# Reviewing a minibinder interface with response regulator rcp1

The target is response regulator rcp1 from Gammaproteobacteria.

Target sequence: MLNKDETILLIEDDRVDIMTVQRALQKNNISNPLLIARTGLEALDMLRGTNDVKKINPLPALTLLDLNLPKMSGFEFLQELRNDPELDSLRIIVLTSSNEPKDRAAAFEFEVDDYIVKPHSFDEFTRAIATILALWE

Starting binder sequence: MSREERVRAIMRRILARRGLRPRPGAEESLLRIFEQLAEESGGALDEASIERLFDEFMSDPTFREGFDELLQ

Predicted structure:
Amino acid sequence: MLNKDETILLIEDDRVDIMTVQRALQKNNISNPLLIARTGLEALDMLRGTNDVKKINPLPALTLLDLNLPKMSGFEFLQELRNDPELDSLRIIVLTSSNEPKDRAAAFEFEVDDYIVKPHSFDEFTRAIATILALWE
Amino acid sequence: MSREERVRAIMRRILARRGLRPRPGAEESLLRIFEQLAEESGGALDEASIERLFDEFMSDPTFREGFDELLQ
Repeated sequence: MLNKDETILLIEDDRVDIMTVQRALQKNNISNPLLIARTGLEALDMLRGTNDVKKINPLPALTLLDLNLPKMSGFEFLQELRNDPELDSLRIIVLTSSNEPKDRAAAFEFEVDDYIVKPHSFDEFTRAIATILALWE
Repeated sequence: MSREERVRAIMRRILARRGLRPRPGAEESLLRIFEQLAEESGGALDEASIERLFDEFMSDPTFREGFDELLQ
């Protein structure tokens, strides 16, 4: 269950997509802390407390991951995560523009909790966020 | 005139009236935002309704800050 104090981590580099997620959360009356990493490397530093980045503590109850990230791909991030015993249990929902079946299959090989293709419309996007949050019960 | 061209024209007018200028390369990102506002206003391209939603959008500091990254 996602408690009001639990952190959501969004790993996304596109400013419009970040704002879209923020707006969708607001529309769903979600006030949980939202932390944003714009690269997979930044996300790892936040999860580990490395490179002078303050560690997220407690760890995020939900991580939304875009596969299309600069520098480190979302798949490379997932590999790092699953190889780290302290992070292996993080709940990951992929939220990405890729509708390629191979990307979906690959993501589930890394044991992500769900794979959601970013909807084109804001109404659908807001409902997708609501669905993600309903699964936390 | 395509729907996208209509939304872009509305966007440009709303921004121009406020002296807001896109950063080089940012117009397409701004268009994506205005397409969302157009959808939220009921899908009929009523500039006054879109402008009202834009003003509400910009009144939230979080969204204003993110939007400002796309401006000169």

All structures here are computed, so every effect on binding is a prediction and not a measurement.

## The face around target R23 and F122

Trial 1 changes F to K at position 63, in binder helix 4, where the ring rests against target Q22, R23 and Q26. Computed binding goes down sharply, and the starting design remains the template, the best design so far, on which each trial builds. The model cannot place the variant reliably. Lysine probably suffers from both losing the flat ring and bringing a positive charge near target R23.

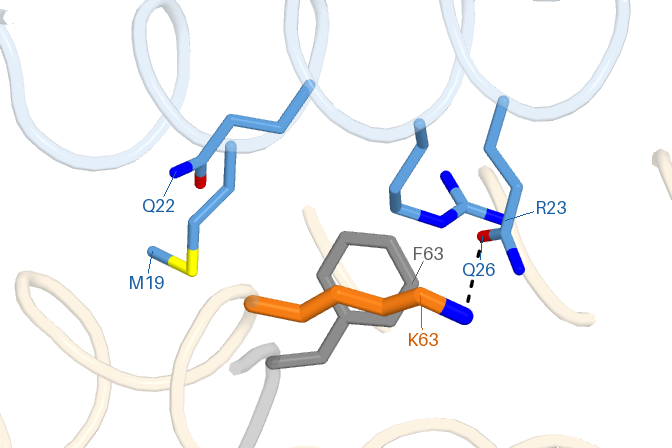
F to K at position 63, with the old side chain gray, the new one orange, and target M19, Q22, R23 and Q26 blue. Throughout, dashed lines are the polar contacts of just the one model drawn; the text goes by what most predictions agree on, which may be fewer bonds.

Trial 2 changes Q to W at position 36, in helix 2. The glutamine hydrogen-bonds to target T20 and R23 and touches F122. This mutation comes out ahead in the prediction and enters the template. Tryptophan lies against target M19, R23 and F122, while binder F57 loses contact with R23. Covering more nonpolar surface seems to outweigh the lost hydrogen bonds.

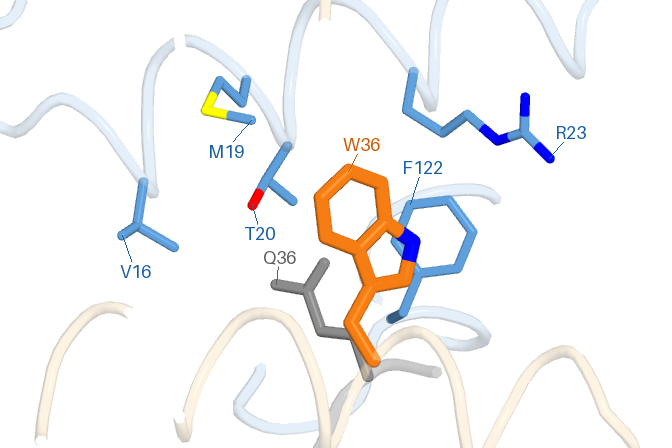
Q to W at position 36, beside target V16, M19, T20, R23 and F122.

## The charged edges and their neighbors

Trial 3 changes S to D at position 29, a helix 2 site that grazes target V16. Computed binding is about level, so the template stays. Aspartate makes fuller contact with V16 but sits near the negative target D14, and the two effects may cancel.

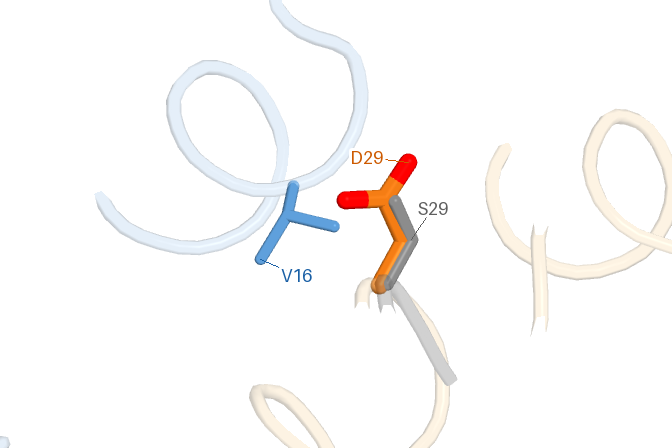
S to D at position 29, beside target V16.

Trial 4 changes E to R at position 69, in helix 4, where glutamate forms salt bridges with target R15 and R38. The result is a large predicted loss, and the mutation is dropped. No dependable complex emerges, probably because reversing the charge turns attraction to both arginines into repulsion.

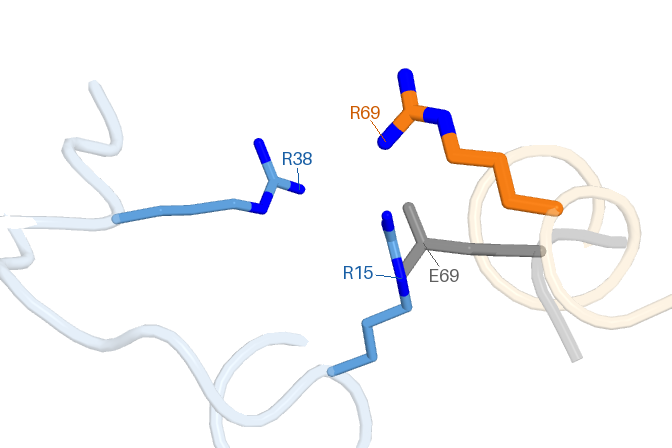
E to R at position 69, beside target R15 and R38.

Trial 5 combines W to V at position 36, L to M at 37, E to D at 39 and F to Y at 63. Binder W36 and F63 both touch target R23, L37 has no lasting contact, and E39 hydrogen-bonds to the backbone of target F122 and D123. The set is predicted to be tolerated, without a gain, and is not kept. V36 touches only target F122, D39 keeps the backbone bond to F122, and Y63 hydrogen-bonds to target Q26 as binder D60 lets go of it. Gains and losses may balance.

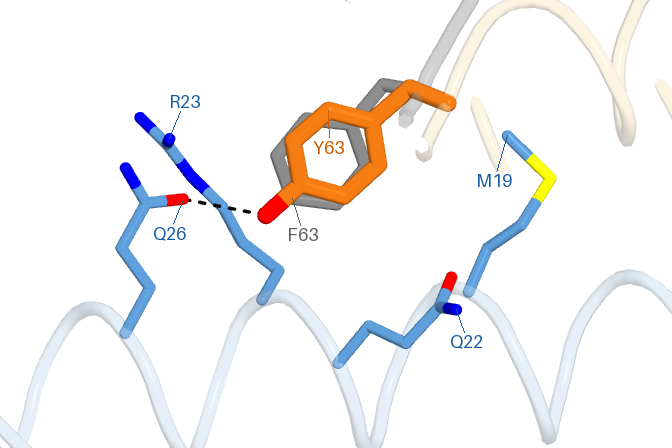
F to Y at position 63, beside target M19, Q22, R23 and Q26.

Trial 6 changes E to I at position 40, in helix 2. The glutamate pairs with target R23 and K27 and leans on F122. The variant is far less likely to bind, by the model, and is set aside. Its placement is uncertain, which suggests that a hydrocarbon side chain cannot replace an acid beside these positive residues.

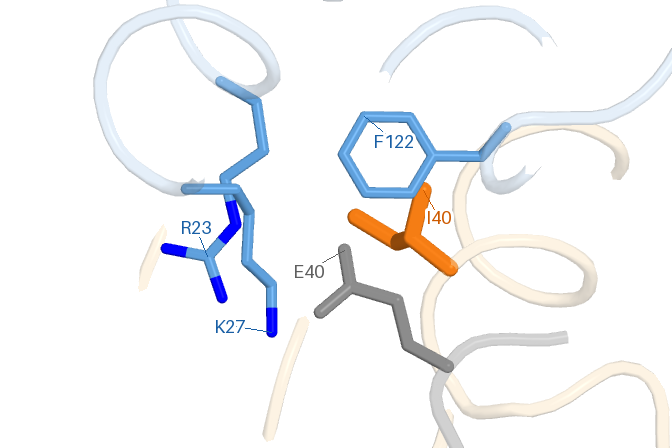
E to I at position 40, beside target R23, K27 and F122.

Trial 7 changes E to R at position 39, where glutamate touches target S121 and bonds to the backbone of F122 and D123. Computed binding falls steeply, and the template is unchanged. Arginine finds no stable partner, even with the acidic target D123 in this region, and binder F63 loses its contacts. Backbone NH groups at the start of a helix, as here in the target, generally favor a negative neighbor, which may explain the loss.

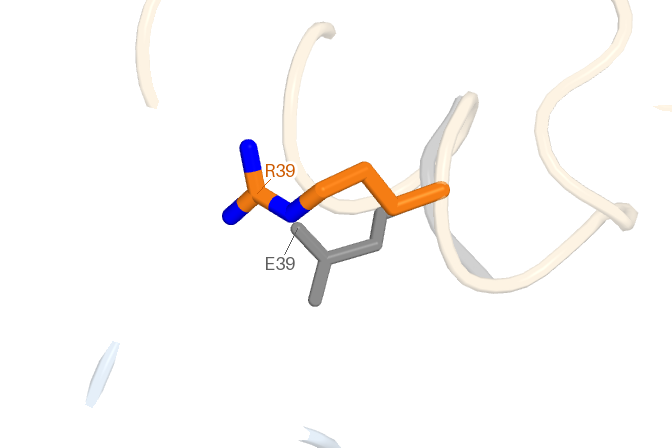
E to R at position 39, with the old binder overlaid on the new pose and no target residue near enough to draw.

Trial 8 changes R to P at position 32, in helix 2. The arginine forms salt bridges with target D14 and D17 and touches V16. This is predicted to be very damaging and is discarded, with no credible binding arrangement found. Proline removes the charge and tends to break helices, and either effect could be responsible.

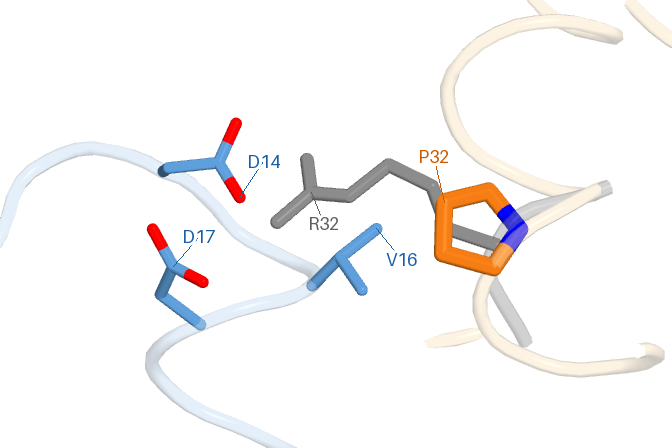
R to P at position 32, overlaid on the earlier pose beside target D14, V16 and D17.

## The helix surface from target M19 to Q26

Trial 9 changes F to V at position 67, a helix 4 residue that only brushes target M19. The variant comes out far behind in the prediction and is not kept. The model finds no settled complex. So light a contact does not explain this, though the ring may support the binder's own fold.

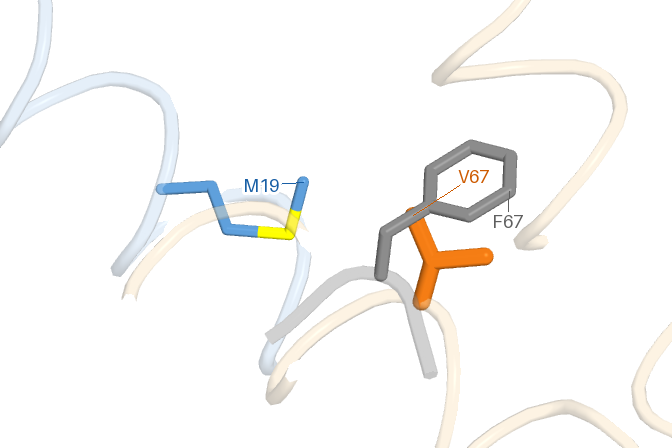
F to V at position 67, beside target M19.

Trial 10 combines L to V at position 15, S to D at 29, E to D at 39 and F to Y at 63. Binder L15, in helix 1, has no regular target contact. S29 grazes target V16, E39 bonds to the target backbone, and F63 covers target Q22, R23 and Q26. The set brings a predicted gain and becomes the template.

Y63 keeps the ring's contacts, reaches target M19 and hydrogen-bonds to Q26. D29 rests on target V16, D39 only skims target F122, and binder E40 loses its bridge to target K27. Tyrosine is a plausible contributor, but no mutation can take the credit alone, and all except the one at position 15 have already appeared in neutral trials.

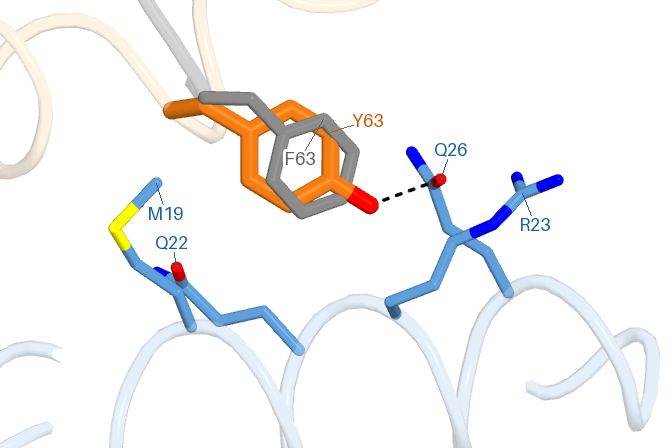
F to Y at position 63, with target M19, Q22, R23 and Q26.

Trial 11 changes F to Q at position 57, in helix 3, where the ring lies against target R23. Computed binding drops a long way, so phenylalanine stays. Glutamine hardly reaches R23, binder D60 releases target Q26, and Y63 leaves target M19. An aromatic ring here probably supports the arginine and helps position neighboring binder residues.

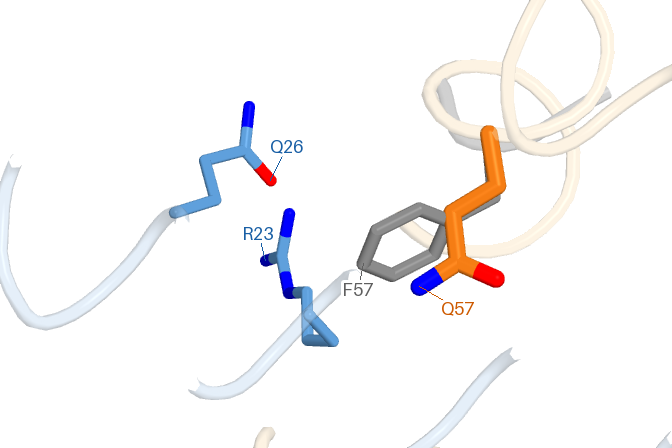
F to Q at position 57, beside target R23 and Q26.

## Around target D14, R15 and V16

Trial 12 combines R to L at position 32, E to A at 40, D to H at 60 and F to I at 67. Binder R32 pairs with target D14 and D17, and E40 with target R23. The loop residue D60 bonds to target Q26, and F67 now rests on target M19. The predicted loss is large, and none is retained. No reliable pose remains. Removing salt bridges at both sites is a likely cause, though the effects cannot be separated.

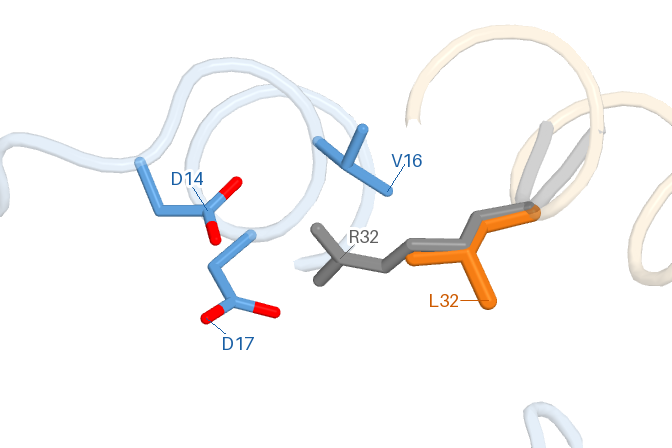
R to L at position 32, overlaid on the earlier pose beside target D14, V16 and D17.

Trial 13 combines D to A at position 29, E to F at 65, E to P at 69 and L to H at 70. Binder D29 touches target V16, E65 and L70 graze target R15, and E69 pairs with target R15 and R38. The variant is much less likely to bind, by the model, and is dropped. It cannot be placed with confidence, perhaps because proline both removes the acid at 69 and disturbs helix 4.

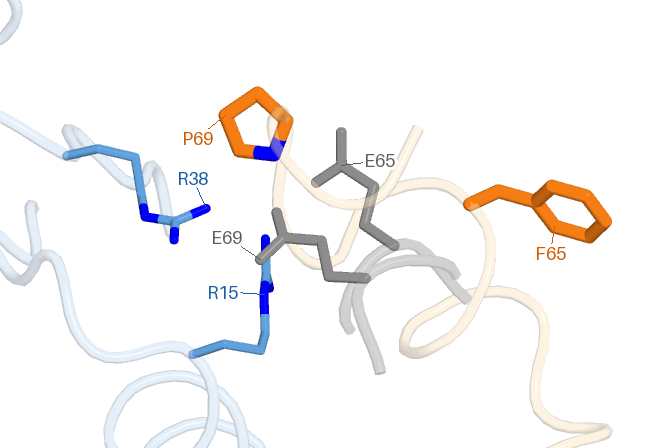
E to P at position 69 and E to F at 65, overlaid on the earlier pose beside target R15 and R38.

Trial 14 combines D to H at position 29, D to E at 60, G to A at 66 and E to D at 69. Binder D29 meets target V16, D60 bonds to target Q26, G66 skims target R15 and M19, and E69 bridges target R15 and R38. The set falls far behind in the prediction, leaving the template as it is. No convincing complex forms. Both acids at 60 and 69 keep their charge, so their altered reach, or added bulk at 29 or 66, may be the problem.

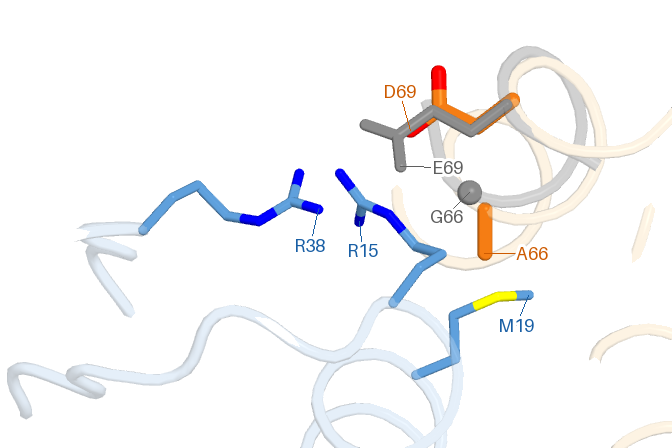
E to D at position 69 and G to A at 66, overlaid on the earlier pose beside target R15, M19 and R38.

Trial 15 changes I to L at position 33, in helix 2, against target V16 and M19. Computed binding goes up, and leucine joins the template. It touches the same residues, but binder W36 leaves target R23 and gains T20, H120 and S121. Moving the side chain's branch point may let the neighboring ring settle better, and leucine also favors helices more than isoleucine does.

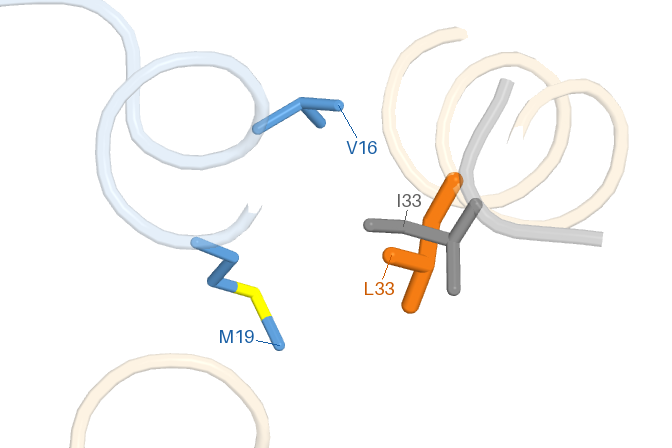
I to L at position 33, beside target V16 and M19.

Trial 16 changes G to A at position 66 alone, where helix 4 lightly meets target R15 and M19. The mutation is predicted to be strongly damaging, and glycine stays. Alanine presses on both residues, while binder W36 shifts from target H120 and S121 back toward M19 and R23. Even a methyl group seems enough to unseat the binder here, despite the closer local contact.

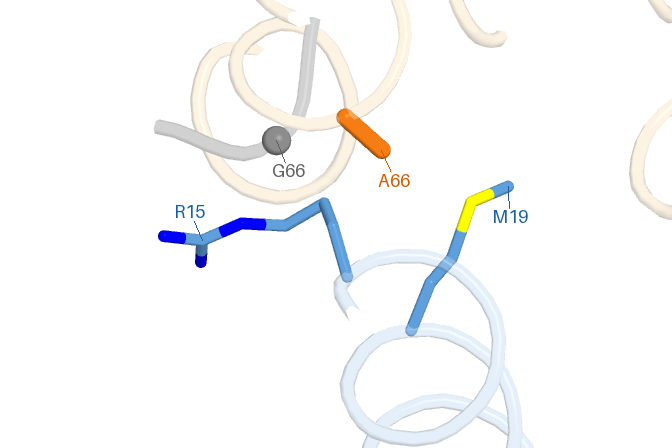
G to A at position 66, beside target R15 and M19.

## The loop leading into target F122

Trial 17 combines R to M at position 32, D to M at 39, E to L at 40 and T to Q at 62. Binder R32 pairs with target D14 and D17, D39 bonds to the target F122 backbone, E40 pairs with target R23, and T62 touches target Q22. Computed binding goes down heavily, and the set is discarded. The model offers no trustworthy pose, probably because nonpolar side chains cannot replace the charged interactions along helix 2.

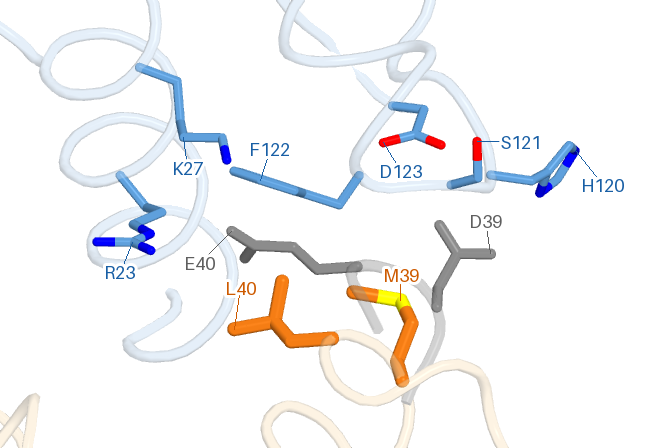
E to L at position 40 and D to M at 39, beside target R23, K27 and H120 through D123.

Trial 18 combines A to K at position 26, W to V at 36, D to E at 39 and F to W at 57. Binder A26 has no lasting contact, while W36 touches target T20, H120, S121, F122 and F125. D39 bonds to the target F122 backbone, and F57 lies on target R23. The prediction is essentially unchanged, and so is the template. V36 keeps only target F122 and E39 loses the backbone bond, but W57 adds target M19 and E40 regains target K27, which may compensate.

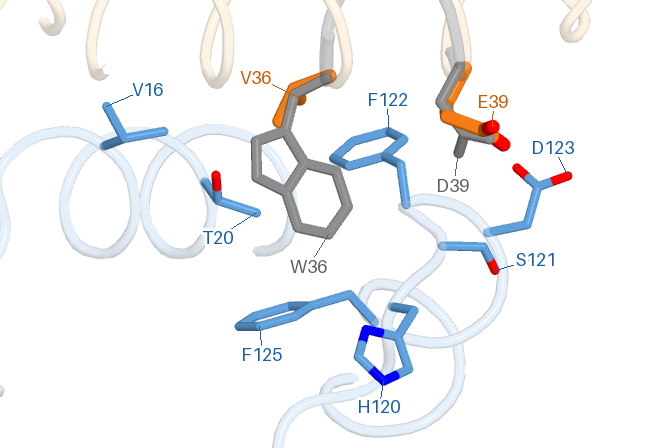
W to V at position 36 and D to E at 39, beside target V16, T20, H120 through D123, and F125.

Trial 19 combines D to N at position 29, W to R at 36, D to S at 39 and G to N at 66. Binder D29 touches target V16, W36 and D39 meet target S121 and F122, and G66 grazes target R15 and M19. The variant comes out behind in the prediction and is not adopted. R36 pairs with target D17 and bonds to T20 and the H120 backbone, while N66 bonds to target R15 and Q22. These new polar contacts may not repay the cost of shedding water, crowding position 66 and losing the backbone bond at 39.

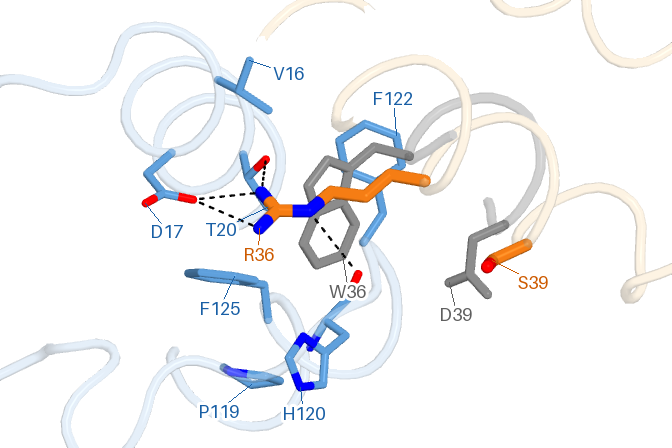
W to R at position 36 and D to S at 39, beside target V16, D17, T20, H120 and F122.

## The whole interface

The best design is the template from trial 15, far ahead of the start in the prediction and with a confidently modeled interface. It carries L to V at position 15, S to D at 29, I to L at 33, Q to W at 36, E to D at 39 and F to Y at 63.

Final binder sequence: MSREERVRAIMRRIVARRGLRPRPGAEEDLLRLFEWLADESGGALDEASIERLFDEFMSDPTYREGFDELLQ

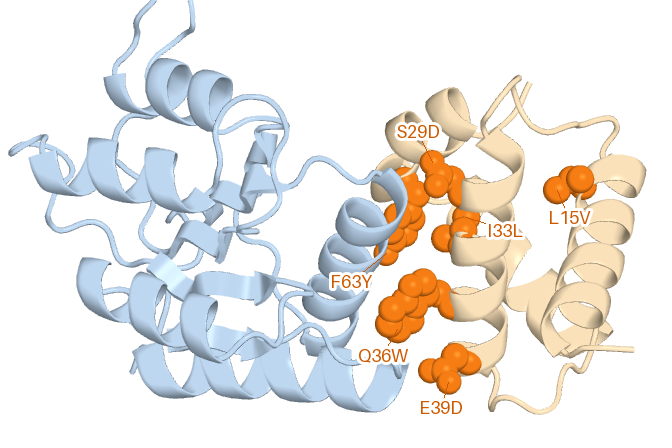
The final complex, with the target pale blue, the binder pale orange, and side chains that differ from the start as orange spheres.

The predictions favor a nonpolar center bordered by matched charges. In the center, they prefer leucine at binder position 33 against target V16 and M19, and tryptophan at 36 beside target F122, although valine there is tolerated in some combinations. They also favor aromatic rings at 57 against target R23, at 63 along target Q22, R23 and Q26, and at 67 by target M19.

Around the edge, they favor arginine at 32 for target D14 and D17, an acid at 39 near the target F122 backbone, glutamate at 40 for target R23, and glutamate at 69 for target R15 and R38. Position 66 fares best as glycine. The changes to avoid, by the model, are reversing or removing those charges, replacing the rings at 57, 63 or 67 with nonaromatic side chains, putting proline in the contacting helices, and adding bulk at 66.